# Editing a minibinder against an Erythrobacter DUF1244 domain-containing protein

Target sequence: MDTNTDPLDQLPDAVAATAFRRLVRHLRHRHDAQNIDLMGLAGFCRNCLADWIVDGGFDGDKATAREVIHGMPQDEWKATRQTPATPEQLARMEASLARNAKE

Starting binder sequence: GDDDELEEAFEEMYGKIERTLRRIARRALDNDDAFAFLGNVGEALVDAELQSPKLSRPARKKLDNYFNRKARRFFRLLRRLRRRKRRREEDD

Co-folded model of the target and the binder:
Amino acid sequence: MDTNTDPLDQLPDAVAATAFRRLVRHLRHRHDAQNIDLMGLAGFCRNCLADWIVDGGFDGDKATAREVIHGMPQDEWKATRQTPATPEQLARMEASLARNAKE
Amino acid sequence: GDDDELEEAFEEMYGKIERTLRRIARRALDNDDAFAFLGNVGEALVDAELQSPKLSRPARKKLDNYFNRKARRFFRLLRRLRRRKRRREEDD
């Protein structure tokens, strides 16, 4: 895709940043949507968002980026928000990898 | 003893995770987004094992440390294989 003509690339940085922060806070609120659910549905999750801010130049380690995204340390999120994965969730996550590999 | 039984259980648990990752990693070597996602898939598989209600808190910590060591070695190998594959494609 030619990024020079994509309307998304025309958004001012402040507008994009506001929307991104709203997305992240919404995902924190919707903790019933488990990371594994997001992985199975859309091929990304909160940990992926942390990876993407690192890719974008975040000056910190992976654990710190994850804390920025989750609003708490990852261990705390796993202890208080994450539920045990079901076999169905794991299967959907596996299948989602193949979908990510397609254009 | 108890330590031997625990180690054997860890090896069996990680063996299942590694086989799954090996099976799906082939699809991810050629695509940057899929490769990044594979790391998060591996973590989710480990988390599923760590959340077993049968594990005591100390055993869970030992298992987490074990899995982190094994995962680092596994992904180092995958990064090496990915570089070799890209090199062959450039040479063609």
């Amino acid at each position: 895709m030619d990024t020079n003509t994509d309307p998304l690339d025309q958004l001012p940085d402040a507008v994009a940043a506001t929307a991104f922060r709203r997305l992240v806070r919404h995902l924190r609120h919707r903790h019933d949507a488990q990371n594994i659910d997001l992985m199975g549905l859309a091929g990304f999750c909160r940990n992926c968002l942390a990876d993407w801010i690192v890719d974008g130049g975040f000056d910190g380690d992976k654990a710190t980026a994850r804390e920025v995204i989750h609003g708490m340390p990852q261990d705390e999120w796993k202890a208080t928000r994450q539920t045990p994965a079901t076999p169905e969730q794991l299967a959907r996550m596996e299948a989602s990898l193949a979908r990510n590999a397609k254009e | 003893g108890d330590d031997d039984e625990l180690e054997e259980a860890f090896e069996e648990m990680y063996g299942k995770i590694e086989r799954t990752l090996r099976r799906i990693a082939r699809r991810a070597l050629d695509n940057d987004d899929a490769f990044a996602f594979l790391g998060n898939v591996g973590e989710a598989l480990v988390d599923a094992e760590l959340q077993s209600p049968k594990l005591s808190r100390p055993a869970r910590k030992k298992l987490d440390n074990y899995f982190n060591r094994k995962a680092r070695r596994f992904f180092r190998l995958l990064r090496r294989l990915r570089r070799r594959k890209r090199r062959r494609e450039e040479d063609d």

Every structure and binding effect described here is a computed prediction, and nothing has been measured.

## Candidate 1

The edits are R27A, F37E and N40Q. Binder Arg27 grazes target Ala98 and Ala101, Phe37 rests against target Met39, Gly43, Cys48, Leu97 and Asn100, and Asn40 hydrogen-bonds to target Asp51 and Arg66.

Predicted affinity is lower, so the starting design remains the parent sequence. No reliable pose emerges. A charge in Phe37's largely nonpolar surroundings may be costly, as may lengthening Asn40.

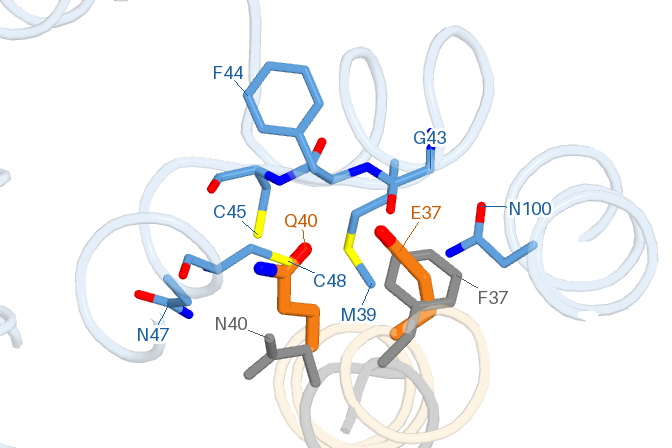
F37E and N40Q overlaid on the parent pose near target Met39, Gly43 and Cys48, with old side chains gray, new ones orange and target residues blue. Throughout, dashed lines are the polar contacts of just the one model drawn; the text counts only contacts that most of the models share.

## Candidate 2

This candidate combines V41A, Q51D and K61R. Binder Val41 touches target Met39 and Met93, Gln51 meets target Pro84, and Lys61, on helix 3, has no lasting target contact.

The edits give lower predicted affinity and are dropped. The binder cannot be placed with confidence, so contacts offer no explanation.

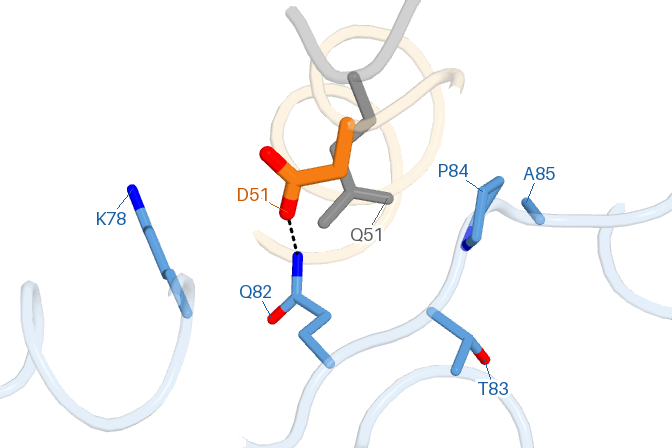
Q51D beside target Gln82 and Pro84.

## Candidate 3

I24E comes with Q51R. Binder Ile24, on helix 1, lies against target Glu94 and Leu97, while Gln51 touches target Pro84.

Predicted affinity is lower, and the parent sequence stays. The pose is uncertain, but a glutamate beside target Glu94 could suffer charge repulsion.

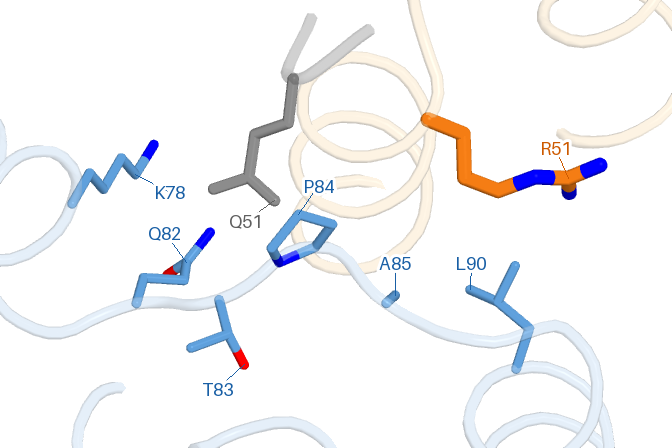
Q51R overlaid on the parent pose near target Lys78 and Pro84.

## Candidate 4

G1D changes the binder's first residue, which has no steady target partner. F37Q replaces the ring lying among target Met39, Gly43, Cys48, Leu97 and Asn100.

Predicted affinity is essentially unchanged, and neither edit is kept. Binder Gln37 still touches target Cys48 and Leu97, and hydrogen-bonds to target Asn100 and the Gly43 backbone. Polar bonds may compensate for the lost ring.

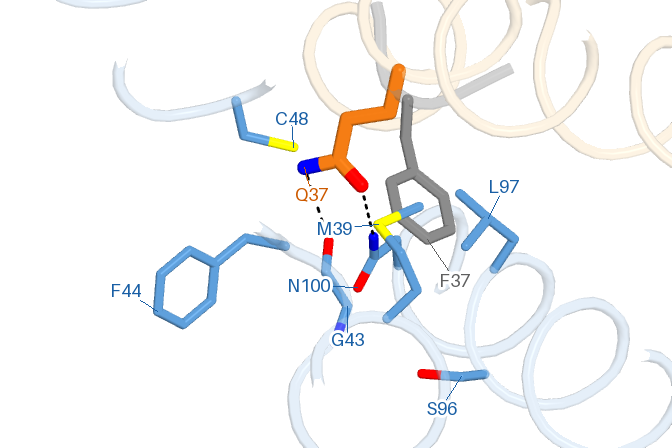
F37Q among target Gly43, Cys48, Leu97 and Asn100.

## Candidate 5

Here the edits are N31D, L38V and E43R. Binder Asn31 touches target Ala101 and hydrogen-bonds to its backbone, Leu38 contacts target Leu97, and Glu43 forms salt bridges with target Arg66 and Lys78.

With lower predicted affinity and no dependable pose, the candidate is set aside. Charge reversal is a plausible cause, since binder Arg43 would face two positive side chains.

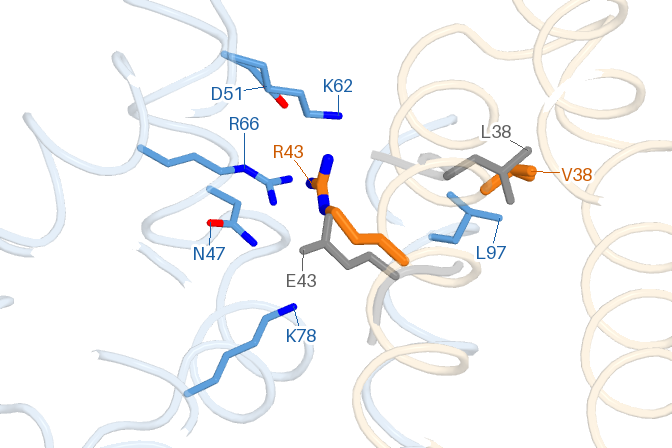
E43R and L38V overlaid on the parent pose near target Arg66, Lys78 and Leu97.

## Candidate 6

V41A and A44L lie one turn apart on helix 2. Binder Val41 touches target Met39 and Met93, and binder Ala44 touches only that Met93.

Predicted affinity is higher, and this becomes the parent sequence. Both new residues contact target Met93, and Leu44 also reaches target Asn35 and Ile36. Elsewhere, binder Asp33 gains a salt bridge to target Lys102, and binder Asn40 settles against target Asn47 and Cys48. Leucine probably fills spare nonpolar space, perhaps helped by its smaller neighbor, though neither edit is tested alone.

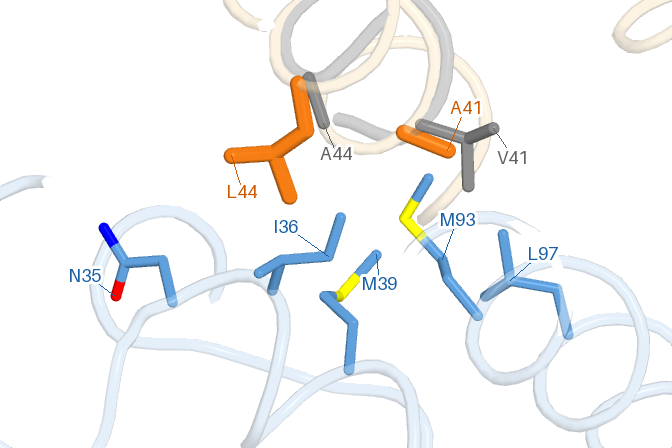
A44L and V41A with target Asn35, Ile36, Met39 and Met93.

## Candidate 7

L45M is paired with D47E. Binder Leu45 leans on target Met93, while Asp47 lies against target Lys78, forms a salt bridge with it and hydrogen-bonds to target Gln82.

Predicted affinity is much lower, and both edits are discarded. No trustworthy pose results. Glutamate keeps the charge, but its extra carbon may misalign those polar contacts.

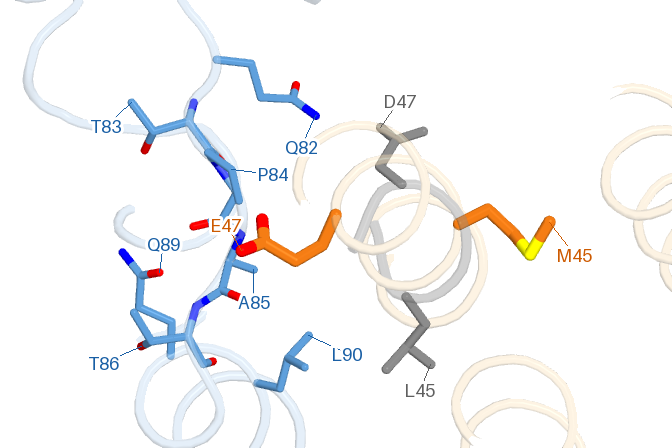
D47E and L45M overlaid on the parent pose near target Gln82 and Leu90.

## Candidate 8

D33E, F37Y, N40D and L44F arrive together. Binder Asp33 pairs with target Lys102, and Phe37 now touches target Phe44, Cys48, Trp52, Leu97 and Asn100. Binder Asn40 bonds to target Asp51 and Arg66, while Leu44 meets target Asn35, Ile36 and Met93.

The result is far lower predicted affinity, leaving the parent sequence in place. The pose is unreliable, but binder Asp40 might repel target Asp51, and the bulkier side chains might crowd the interface.

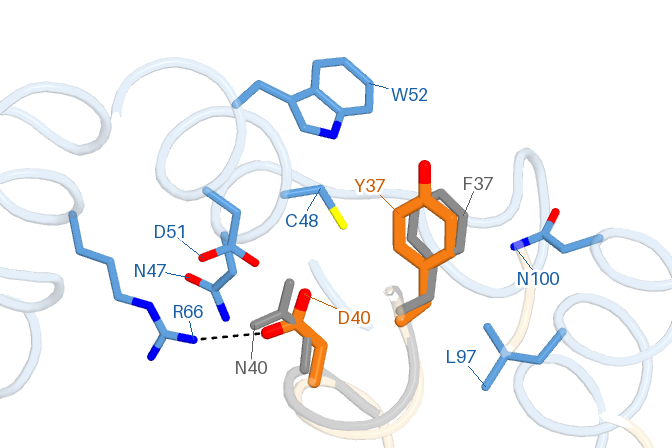
F37Y and N40D near target Cys48, Asp51, Trp52 and Arg66.

## Candidate 9

This candidate carries I24H, A34H and Q51D. Binder Ile24 contacts target Glu94 and Leu97, Ala34 sits against target Ala101, and Gln51 meets target Pro84.

Predicted affinity comes out much lower, so nothing is kept. Without a credible pose, one guess is that histidine is too large for Ala34's space.

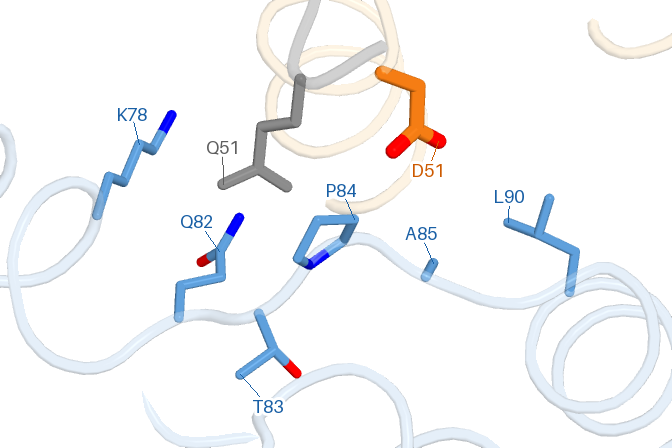
Q51D overlaid on the parent pose beside target Gln82 and Pro84.

## Candidate 10

I24H now appears alone, replacing the isoleucine against target Glu94 and Leu97.

Higher predicted affinity makes this the parent sequence. Binder His24 keeps both contacts and adds target Ala98, suggesting that its flat, polar ring suits this partly charged patch. The gain comes despite lost contacts between binder Asn31, Asp33 and Phe37 and target Ala101, Lys102 and Leu97, respectively. Candidate 9's drop therefore probably involves its other edits.

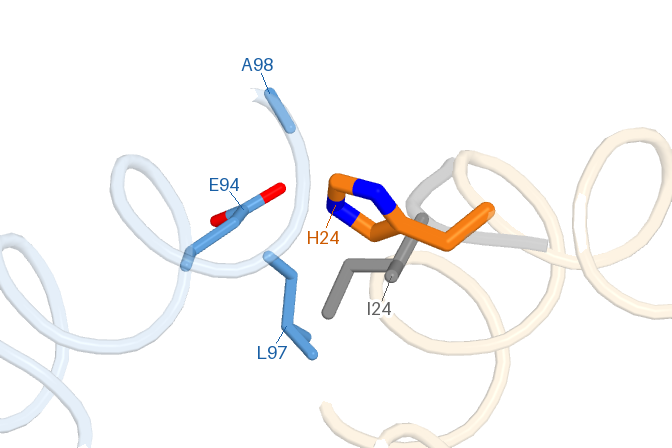
I24H with target Glu94, Leu97 and Ala98.

## Candidate 11

The edits are R27G, F37N and L38Y. Binder Arg27 rests on target Ala101, Phe37 contacts target Cys48, Trp52 and Asn100, and Leu38 only brushes target Leu97.

Predicted affinity is far lower, and the parent sequence stands. The binder's placement is unresolved. Glycine may destabilize helix 1, and tyrosine may fit poorly in leucine's space.

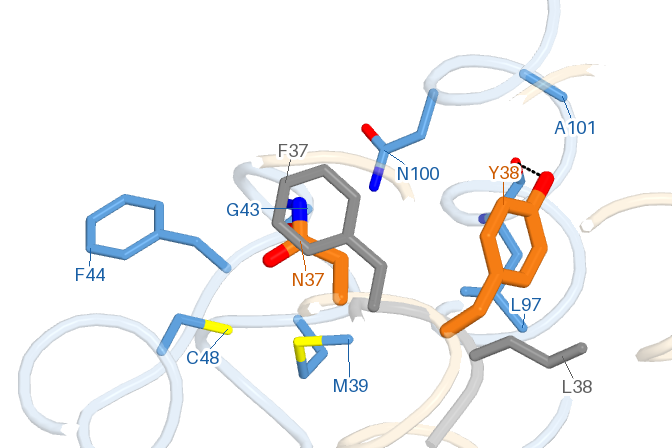
F37N and L38Y near target Cys48, Leu97 and Asn100.

## Candidate 12

N40H, E43Y and Q51H each introduce a ring. Binder Asn40 hydrogen-bonds to target Asp51 and Arg66, Glu43 now pairs with target Lys62 and Arg66, and Gln51 touches target Pro84.

The candidate has much lower predicted affinity and is dropped. No firm pose is available, but removing the negative charge and enlarging Asn40 could disrupt the network around target Arg66.

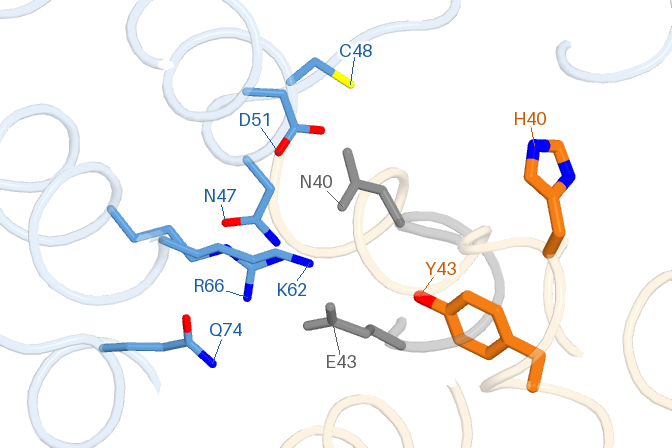
E43Y and N40H overlaid on the parent pose near target Asp51, Lys62 and Arg66.

## Candidate 13

T20V joins A36I and F37S. Binder Thr20 touches target Glu94, Ala36 just reaches target Asp51, and Phe37 lies against target Cys48, Trp52 and Asn100.

Predicted affinity is higher, and all three edits carry forward. Binder Val20 stays on target Glu94, Ile36 covers target Cys48, Asp51 and Trp52, and Ser37 hydrogen-bonds to the target's Gly43 backbone. Binder Arg27, Asn40 and Glu43 also pick up target Ala98, Cys48 and Lys78, respectively. Isoleucine seems to take over the ring's packing while serine adds a polar bond, although their contributions cannot be separated.

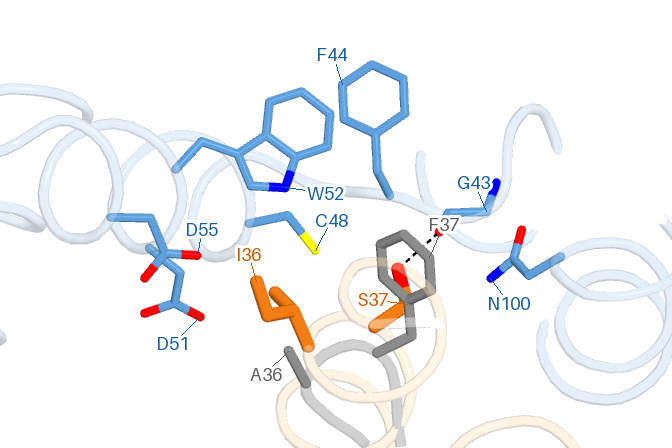
F37S and A36I with target Gly43, Cys48, Asp51 and Trp52.

## Candidate 14

L45M is the only edit, replacing the leucine that contacts target Met93.

Predicted affinity stays about level, and the parent sequence is retained. Binder Met45 skims target Leu90 and Met93, so either nonpolar side chain seems acceptable. This points to D47E as the likelier problem in candidate 7.

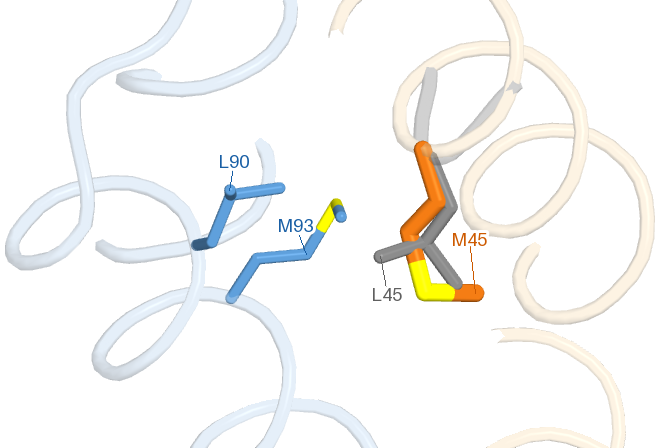
L45M beside target Leu90 and Met93.

## Candidate 15

A34Q accompanies D47W. Binder Ala34 lightly touches target Asn100 and Ala101, and Asp47 engages target Lys78 and Gln82.

Much lower predicted affinity rules the pair out. The pose is uncertain, but tryptophan cannot keep the salt bridge, and glutamine may crowd position 34.

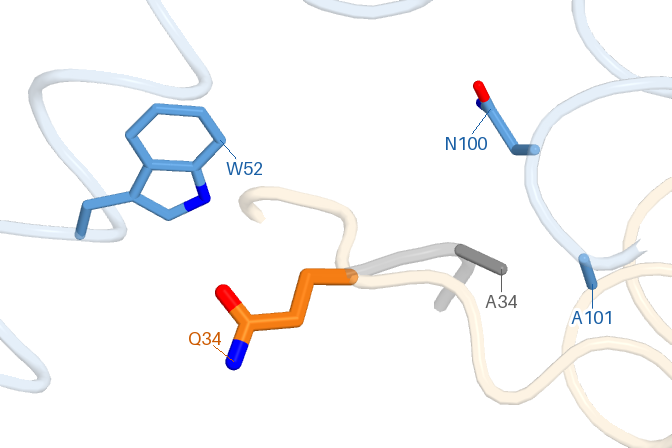
A34Q overlaid on the parent pose near target Asn100 and Ala101.

## Candidate 16

L45N and A48E alter helix 2, where binder Leu45 contacts target Met93 and Ala48 contacts target Leu90.

Predicted affinity is far lower, and neither edit is kept. There is no dependable pose. Placing an amide and a charge against nonpolar residues probably strips away water without supplying replacement bonds.

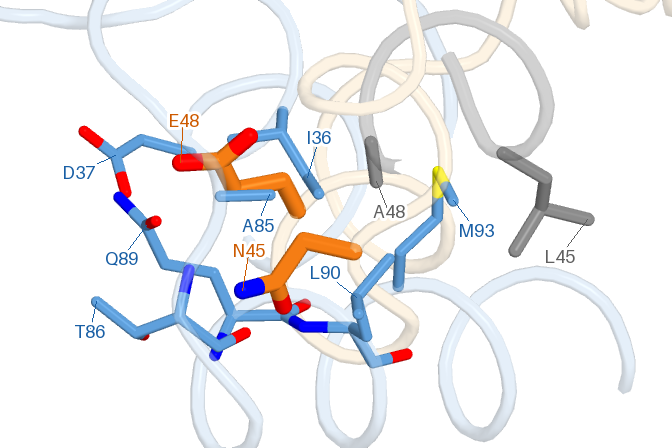
L45N and A48E overlaid on the parent pose near target Leu90 and Met93.

## Candidate 17

The edits are V20T, N31K, A34M and Q51M. Binder Val20 touches target Glu94, Asn31 and Ala34 graze target Asn100 and Ala101, and Gln51 skirts the target loop from Gln82 to Ala85.

This set gives much lower predicted affinity and is discarded. No convincing pose explains why, though enlarging Ala34 is a feature shared with candidates 9 and 15.

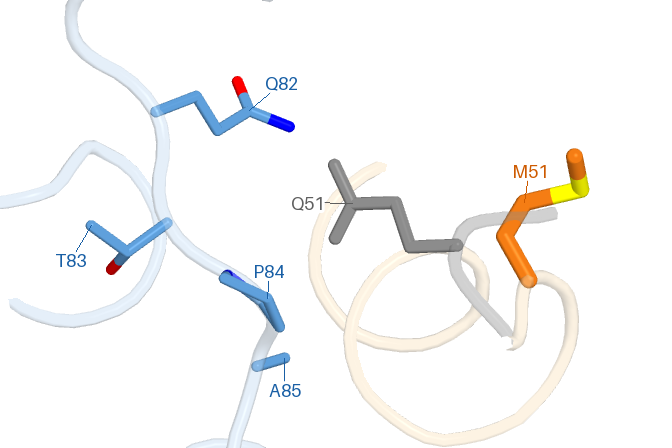
Q51M overlaid on the parent pose beside target Gln82 to Ala85.

## Candidate 18

Y14W, L45M, Q51D and K61R are combined. Binder Tyr14 and Lys61 have no steady target partners, Leu45 contacts target Met93, and Gln51 brushes target Gln82 to Ala85.

Predicted affinity is higher, and all four edits are kept. Binder Asp51 rests on target Pro84, Met45 grazes target Leu90 and Met93, and His24 gains a hydrogen bond to target Glu94. Binder Trp14 and Arg61 make no lasting target contact. The loop contact and new bond may help, but no single edit can be credited. Q51D also appears in candidates 2 and 9, a reminder that a group's result need not apply to each member.

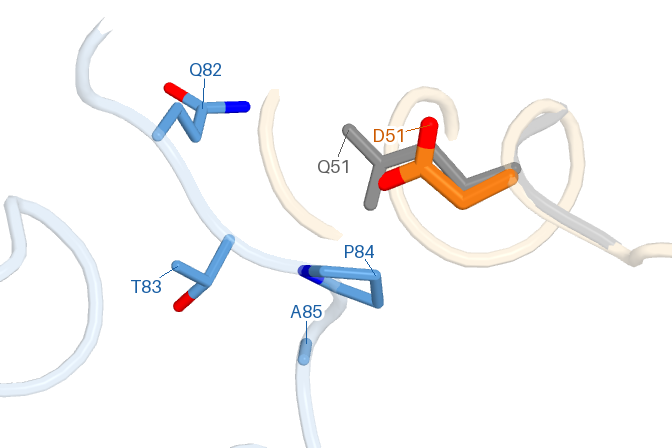
Q51D with target Gln82, Thr83, Pro84 and Ala85.

## What the predictions favor

Candidate 18 is the best design, with a confidently modelled interface and much higher predicted affinity than the start.

Final binder sequence: GDDDELEEAFEEMWGKIERVLRRHARRALDNDDAFISLGNAGELMVDAELDSPKLSRPARRKLDNYFNRKARRFFRLLRRLRRRKRRREEDD

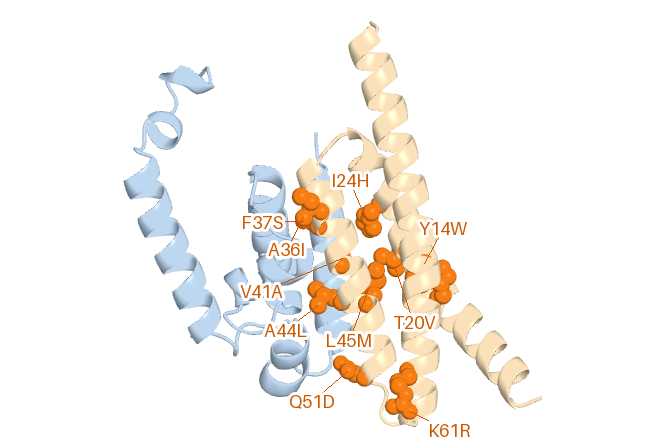
The final complex, with the target pale blue, the binder pale orange and side chains that differ from the start as orange spheres.

Binder helix 2 carries most of the interface. The predictions favor nonpolar packing along it: Ile36 against target Cys48, a small Ala41 beside a larger Leu44 around target Met93, leucine or methionine at 45, and Ala48 against target Leu90. Binder position 37 needs no ring, since serine or glutamine can bond to the target's Gly43 backbone.

They also favor keeping that helix's polar contacts: Asn40 with target Asp51 and Arg66, Glu43 with target Arg66 and Lys78, and Asp47 with target Lys78 and Gln82. On binder helix 1, Val20, Arg23 and His24 gather around target Glu94, and I24H is the only edit shown to raise predicted affinity alone.

The binder changes to avoid are inferred from combined edits, so they are less certain: bulk at 34, replacements for Asn40, Glu43 or Asp47, a negative charge at 24, and polar side chains at 45 and 48.